Side-chain swaps in a minibinder against a dienelactone hydrolase domain-containing protein

The target is a dienelactone hydrolase domain-containing protein from Pseudomonadota.

Target sequence: MVQRIMTCLAKVTKLAVAITLLSAAVTVQAGTAAGEIIPLYPKGVVAALGVPETRDVLRETGETMIFNVSDPTLELFRPEPARATGTAVIIAPGGGFVGLGYEAGGTAVARQLAQRGVTAIVLKYRTIRSPDDAMHMPEIHMKEMEVIMARAKSGLPEEVPVFAGEKHAVEDGARAMAIVRERAADWGIDLKRIGFLGFSSGAFLAADLAIGNRVSRPDFVGLIYGGLRTPVPADASPAFIAGAADDAFTPNDPVQLYTAWRKAGAPAELHMYERGGHGFDLKPKGTTSDHWFEAFLWWMQSRGLIATVKD

Starting binder sequence: MARILDSEIDGNKVTLLAEDEDGRRYIVKVYFDYPSASSIFERFAAGFAFREVKDGKIKKANNIVDIEIERLE

In silico complex, binder last:
Amino acid sequence: MVQRIMTCLAKVTKLAVAITLLSAAVTVQAGTAAGEIIPLYPKGVVAALGVPETRDVLRETGETMIFNVSDPTLELFRPEPARATGTAVIIAPGGGFVGLGYEAGGTAVARQLAQRGVTAIVLKYRTIRSPDDAMHMPEIHMKEMEVIMARAKSGLPEEVPVFAGEKHAVEDGARAMAIVRERAADWGIDLKRIGFLGFSSGAFLAADLAIGNRVSRPDFVGLIYGGLRTPVPADASPAFIAGAADDAFTPNDPVQLYTAWRKAGAPAELHMYERGGHGFDLKPKGTTSDHWFEAFLWWMQSRGLIATVKD
Amino acid sequence: MARILDSEIDGNKVTLLAEDEDGRRYIVKVYFDYPSASSIFERFAAGFAFREVKDGKIKKANNIVDIEIERLE
Repeated sequence: MVQRIMTCLAKVTKLAVAITLLSAAVTVQAGTAAGEIIPLYPKGVVAALGVPETRDVLRETGETMIFNVSDPTLELFRPEPARATGTAVIIAPGGGFVGLGYEAGGTAVARQLAQRGVTAIVLKYRTIRSPDDAMHMPEIHMKEMEVIMARAKSGLPEEVPVFAGEKHAVEDGARAMAIVRERAADWGIDLKRIGFLGFSSGAFLAADLAIGNRVSRPDFVGLIYGGLRTPVPADASPAFIAGAADDAFTPNDPVQLYTAWRKAGAPAELHMYERGGHGFDLKPKGTTSDHWFEAFLWWMQSRGLIATVKD
Repeated sequence: MARILDSEIDGNKVTLLAEDEDGRRYIVKVYFDYPSASSIFERFAAGFAFREVKDGKIKKANNIVDIEIERLE
């Protein structure tokens, strides 16, 4: 009788140790890359610019501009799992394909989208080489801006000419779409719900993808103070379009984009604010353009991309 | 031609320190038609507006209500 009791106790003790070891092994496997930075390309694939990437910070706003990007990346902003919608948005900052307003047209927007259950992904796309001075404005981009300013007054040419930096930025946007689609299961993303939101030059990029080849075409786009790109196919990405009538660079392009989308039979929504200039973001300007992001969220909600907001 | 050496944003105003091709320096104040010039794009718009004035182009952009130019020295 005693021998059988001691044998049972020894078996129970061995089982308890085995359970404890299994629990420890499971705990060790729990690792996530919250705030993960993902390179678009393997090292050595993208040609160097001959200068390092640089940052410049505006003293009054704390806004960061990034210049001389030759190693493009994605920065992942995950929603809380309980709030996750399966919707993703890749965000392309503005800055003329010369610099990137990475916080204002990137990470600040990404944090707000993540709070709404969206997987937000900031694209640091390639830019052209810029000089080391206060404006960081290469001569080729000065000439591009002269054309844009003259066009804003004359209405010609019908499209802003393709920027020197636009081709590489579009390649990076296409690569970003491919990576997010490849990683969708790991990131909890629905393959039918991958959008692309662009500001200024990032909106030109987003428009190029929206009308471009189907492999890289986003499921929806936001085009914020962007410019006309054509031809628009009938299956172009559904578009949310916003701009301001007092925009010094592309004052008419939001209306032209909407008209081209609707003529092709593609879905579009237009918000044309009376004031706000070029470059309204999440910081208030004291204009009705301060509500553009709320309008974008309502549009996303109307398309079933995010949950209904409750008080 | 003209270079923008520095800029500052305060309310609806962008202030530039600019230098022309002869090395003359200017304080340029550009006033926007809305309460807050809160972005980098107002800095760029102000720089282009100053260059247009220096090139003898008098017309202002749609969102600019005034430009003040003071030559230093």

Every structure and binding outcome described here is a computational prediction rather than a measurement.

The first variant, S36N+F48W, outperforms the starting design in silico. In the binder's helix, Phe48 lies against target Met137 and Met145, whereas the larger Trp48 reaches Met142, Met145, Glu146 and Met149, a methionine-rich surface suited to a broad aromatic ring. In the preceding loop, Asn36 keeps the serine's contacts with target Lys285 and adds a hydrogen bond to the Pro284 backbone. Binder Ser7 loses its backbone bond to target Arg59. Either swap could explain the gain, and both are carried forward in the current lead.

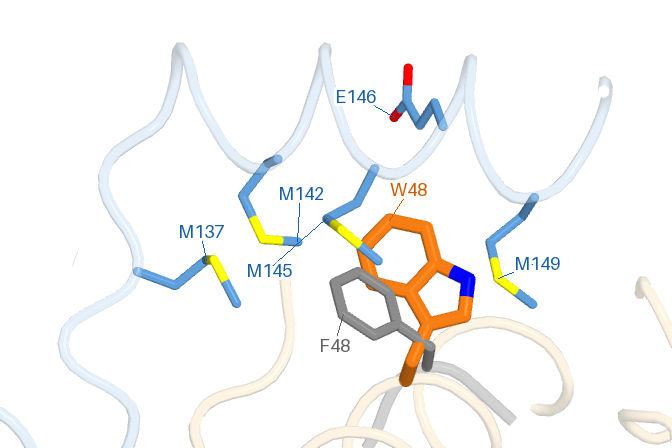
F48W among target Met137, Met142, Met145, Glu146 and Met149, with the old side chain gray, the new one orange and target residues blue. In every panel, a dashed line is a polar contact in that particular model; the text follows the consensus of the predictions, so the two can differ.

With W48D, predicted affinity decreases sharply. The aspartate gives up the tryptophan's packing and only grazes target Met135, His136 and Met137, and the binder shifts position. A short, charged side chain is probably a poor partner for this largely nonpolar patch, and Trp48 stays.

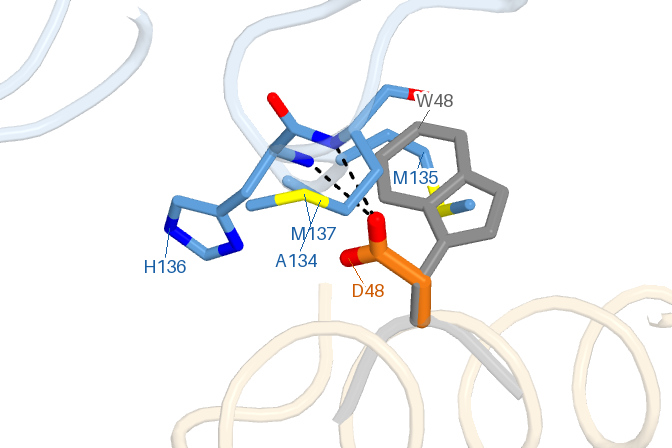
W48D near target Ala134, Met135, His136 and Met137, with the old binder laid onto the new pose.

I40F+K59R is predicted to be helpful. In the helix, Phe40 keeps the isoleucine's packing against target Leu58, Glu63 and Met65, along with its backbone hydrogen bond to Glu63. Loop residue Arg59, like the lysine before it, only brushes target Lys153. Binder Phe44 also gains contact with target Met145 and Phe249. The larger ring may seat the helix better, but the two swaps are not tested separately. This variant becomes the current lead.

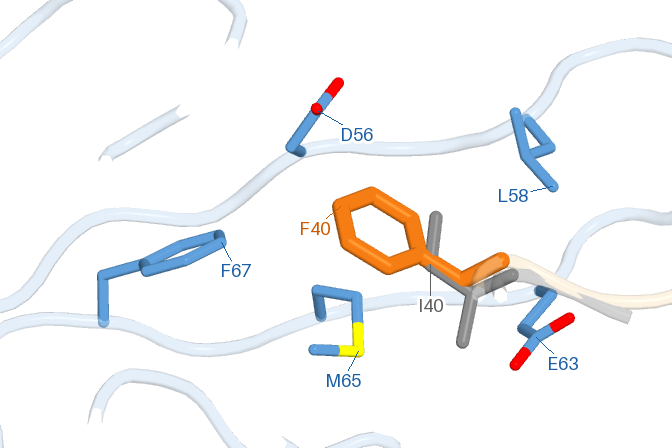
I40F beside target Asp56, Leu58, Glu63, Met65 and Phe67.

Y34R underperforms the current lead by a wide margin in silico. Tyr34, in the binder's loop, rests on target Gly276, Gly277, Lys285 and Thr287, where the glycines leave backbone exposed for a flat ring to cover. Arginine instead forms a salt bridge with target Asp246. The binder moves, and its Asp33 loses a backbone hydrogen bond to target Arg275. The new charge pair apparently cannot replace the ring's fit.

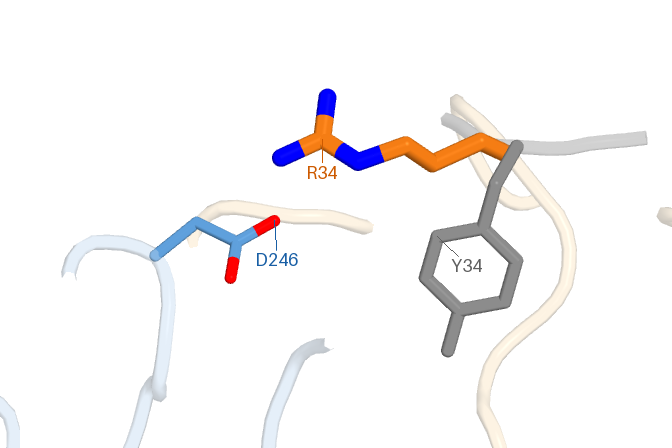
Y34R and target Asp246, with the old binder superimposed on the new pose.

The neighboring loop swap D33M is predicted to be very harmful. Asp33 contacts target Asp246 and Arg275 and makes a backbone hydrogen bond to the latter. Methionine removes the close approach of like charges with Asp246, yet retains only a glancing contact with Arg275. This suggests that holding the positively charged arginine is worth more than relieving the repulsion.

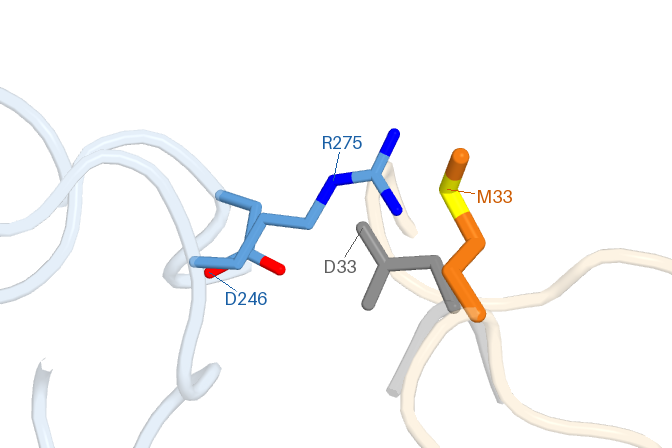
D33M beside target Asp246 and Arg275.

F44V leaves predicted affinity essentially unchanged. In the helix, Phe44 touches target Met135, Met137, Met145 and Phe249, while the smaller valine reaches only Phe249. Elsewhere, binder Glu52 gains a salt bridge with target Lys153, and binder Ile9 a backbone hydrogen bond to target Glu60. These may compensate, or the ring's extra packing may contribute little. The current lead keeps Phe44.

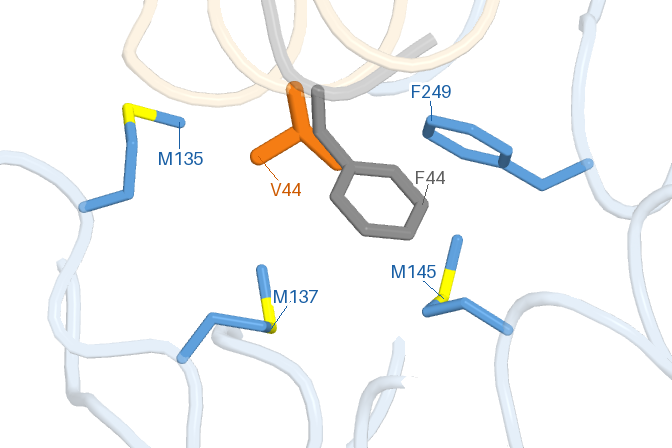
F44V with target Met135, Met137, Met145 and Phe249.

N62D is predicted to be harmless, though it brings no gain. Loop residue Asn62 hydrogen-bonds to target Lys153 and the Asp247 backbone, and aspartate loses these bonds while staying against Asp246. Bonds on an exposed loop compete with water and may be worth little, and new contacts from binder Ile9 to target Leu58 and Glu60 could offset the loss. The swap is not adopted.

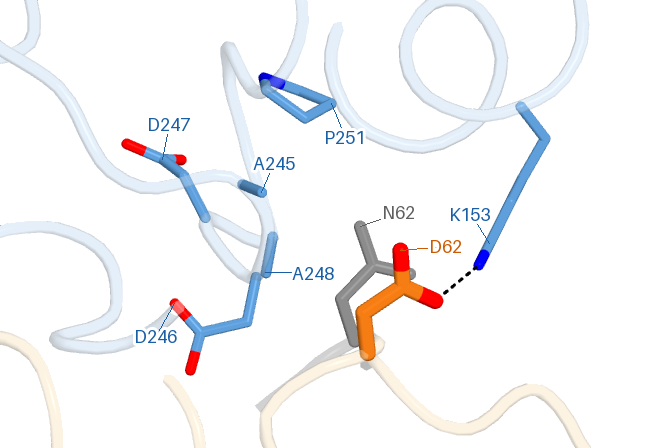
N62D with target residues including Lys153, Asp246 and Asp247.

Predicted affinity decreases with Y34E. The glutamate finds no lasting partner on the target, so the tyrosine's packing around target Gly276 and Gly277 is lost. The binder again shifts, breaking the bond from its Asp33 to target Arg275. New backbone hydrogen bonds from binder Ile4 to target Asp133 and Ala134 appear insufficient to make up the difference.

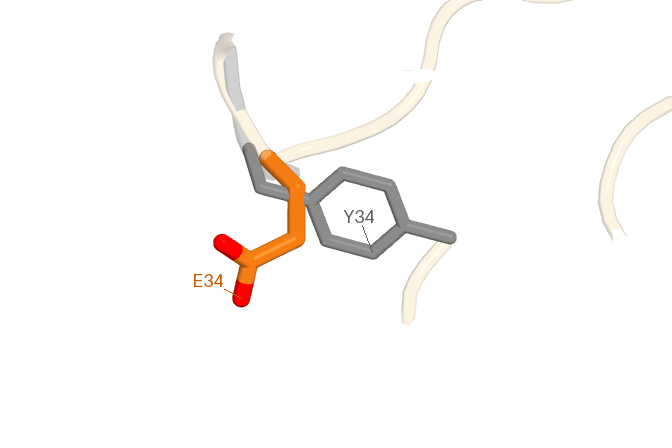
Y34E, with the old binder laid onto the new pose and no target residue close enough to draw.

Y34D greatly underperforms in silico. Aspartate likewise makes no stable target contact, and the binder is displaced with the same loss at target Arg275. Since both positive and negative replacements fare worse than tyrosine, the likely common cause is removal of the aromatic ring rather than the sign of the charge.

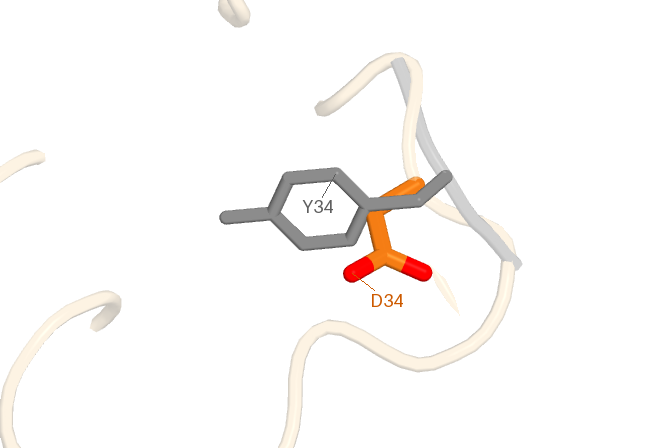
Y34D, with the old binder overlaid on the new pose and no target residue within drawing range.

For I9N+D33K, predicted affinity decreases steeply. On the binder's first strand, Ile9 only skims target Leu58, Glu60 and Thr61, and Asn9 makes a backbone hydrogen bond to Glu60. Lys33 holds none of the aspartate's contacts, despite a charge that could complement target Asp246, and binder Tyr34 comes away from target Gly276, Gly277 and Lys285. The D33M result makes loss of Asp33 the likelier cause, although this variant does not separate the swaps.

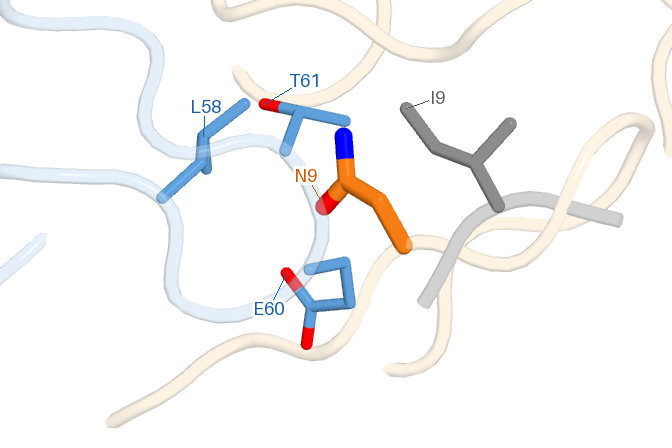
I9N beside target Leu58, Glu60 and Thr61.

I4E+E8H, both on the first strand, performs about as well as the current lead in silico. Glu4 loses the isoleucine's nonpolar contact with target Met135. His8 forms a hydrogen bond with target Glu60, where Glu8 places one negative charge near another. A loss and a gain may cancel, or neither may matter much, and the pair is not kept.

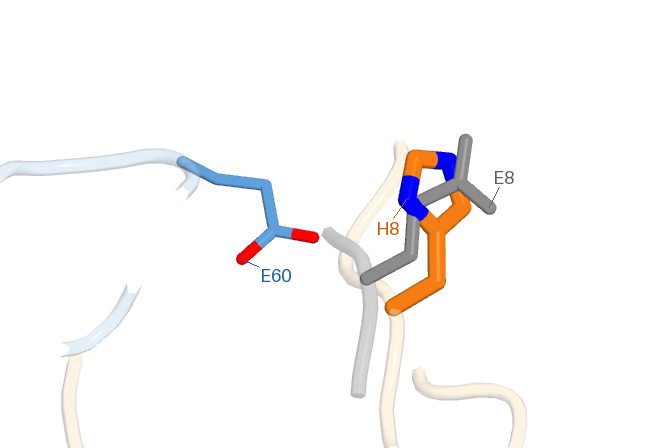
E8H next to target Glu60.

E8Q is predicted to be neutral. Glutamine removes the same charge conflict but makes only marginal contact with target Arg59 and Glu60, while binder Ile9 gains a backbone hydrogen bond to Glu60. The repulsion at this strand position therefore seems to cost little, and Glu8 remains.

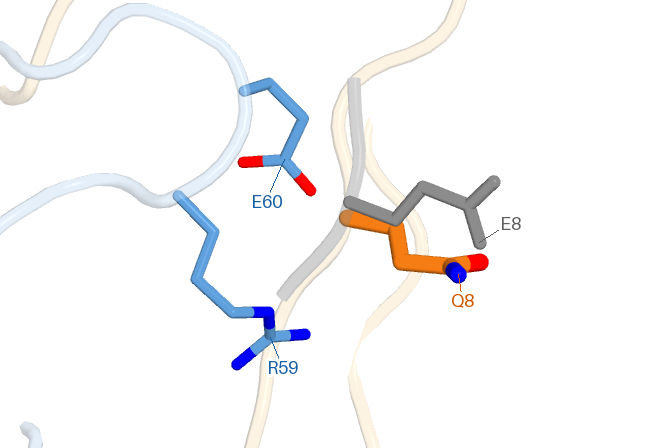
E8Q next to target Arg59 and Glu60.

F40P is predicted to be harmful. Proline still touches target Leu58 and Met65 but loses both the packing and the backbone hydrogen bond with Glu63. Binder Tyr34 also slips off target Gly277, and binder Asn62 loses its bond to the target's Asp247 backbone. Proline offers less surface than phenylalanine, lacks an amide hydrogen and constrains the helix backbone, any of which could contribute.

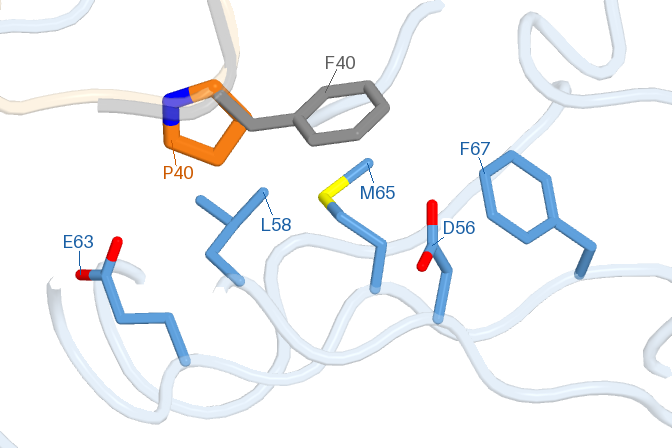
F40P among target Asp56, Leu58, Glu63, Met65 and Phe67.

F40T+E42P underperforms severely in silico. The swaps remove the ring that lies on target Leu58, Glu63 and Met65, as well as the glutamate that forms a salt bridge with target Lys285. The binder can no longer be placed reliably on the target, so there are no new contacts to interpret. Proline may distort the helix, but the effect cannot be assigned to either swap.

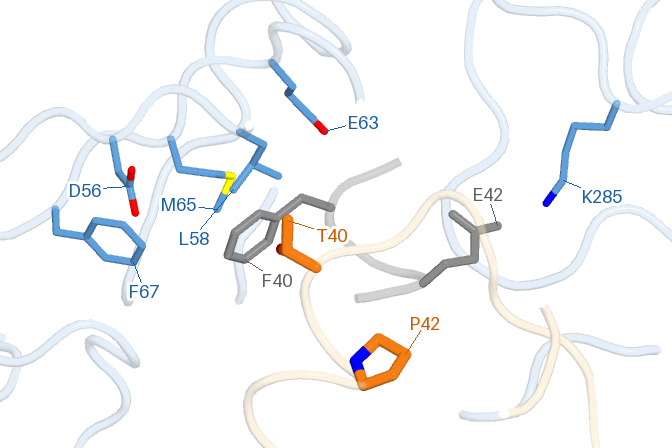
F40T+E42P with target Asp56, Leu58, Glu63, Met65, Phe67 and Lys285.

With S38N, predicted affinity increases. Asn38, in the loop before the helix, preserves the serine's packing and backbone hydrogen bond with target Lys283, and adds hydrogen bonds to Lys285 and the Pro284 backbone. The longer amide side chain can both donate and accept such bonds, which probably ties the two loops together more closely. Elsewhere, binder Ile9 gains contacts with target Leu58 and Glu60, while binder Phe40 loses its backbone bond to target Glu63. The swap is carried forward.

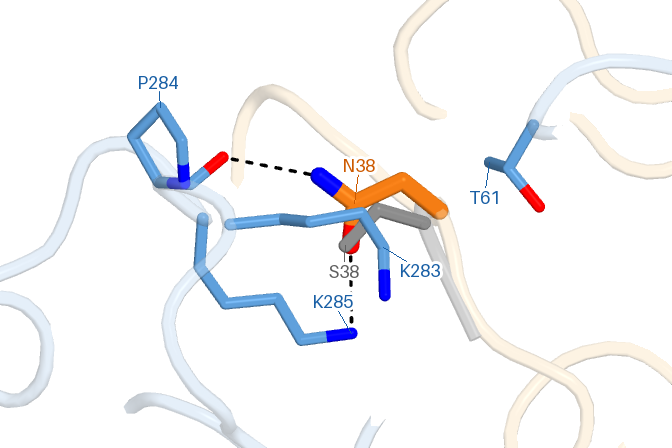
S38N beside target Thr61, Lys283, Pro284 and Lys285.

The best design overall is S36N+S38N+I40F+F48W+K59R. It far outperforms the starting design in silico, and its interface is predicted with confidence.

Final binder sequence: MARILDSEIDGNKVTLLAEDEDGRRYIVKVYFDYPNANSFFERFAAGWAFREVKDGKIRKANNIVDIEIERLE

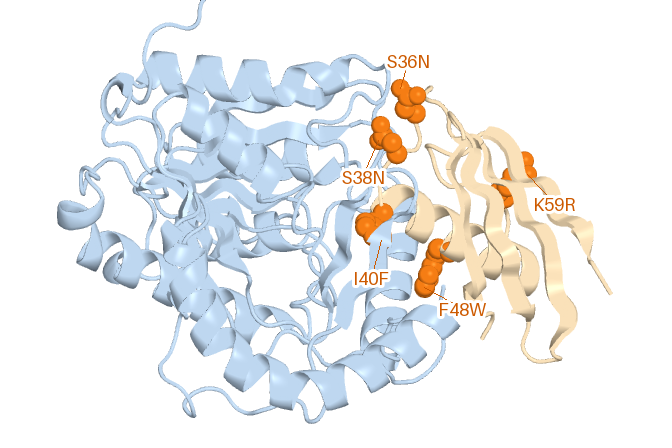
The final complex, with the target pale blue, the binder pale orange and side chains that differ from the start as orange spheres.

Against this target, the predictions favor a binder with a closely fitted loop followed by a helix bearing large aromatic side chains. In the loop, they favor aspartate at position 33 against target Arg275, tyrosine at 34 over target Gly276 and Gly277, and asparagine at 38 for hydrogen bonds to the target's Lys283 to Lys285 segment. Binder Asn36 bonds to the same segment, although its own contribution is not isolated. In the helix, they favor Phe40 on target Leu58 and Met65, and Trp48 on target Met142, Met145 and Met149, each introduced alongside another swap. Binder Phe41 against target Ser200 and His278, and binder Glu42 paired with target Lys285, also belong to the modelled interface but are not tested individually.

Binder positions 4, 8, 44 and 62 tolerate the swaps tried without predicted benefit. The changes to avoid, according to the predictions, are charged residues in place of Tyr34, aspartate in place of Trp48, proline in the early part of the helix, and replacing Asp33 merely because it sits near a like charge.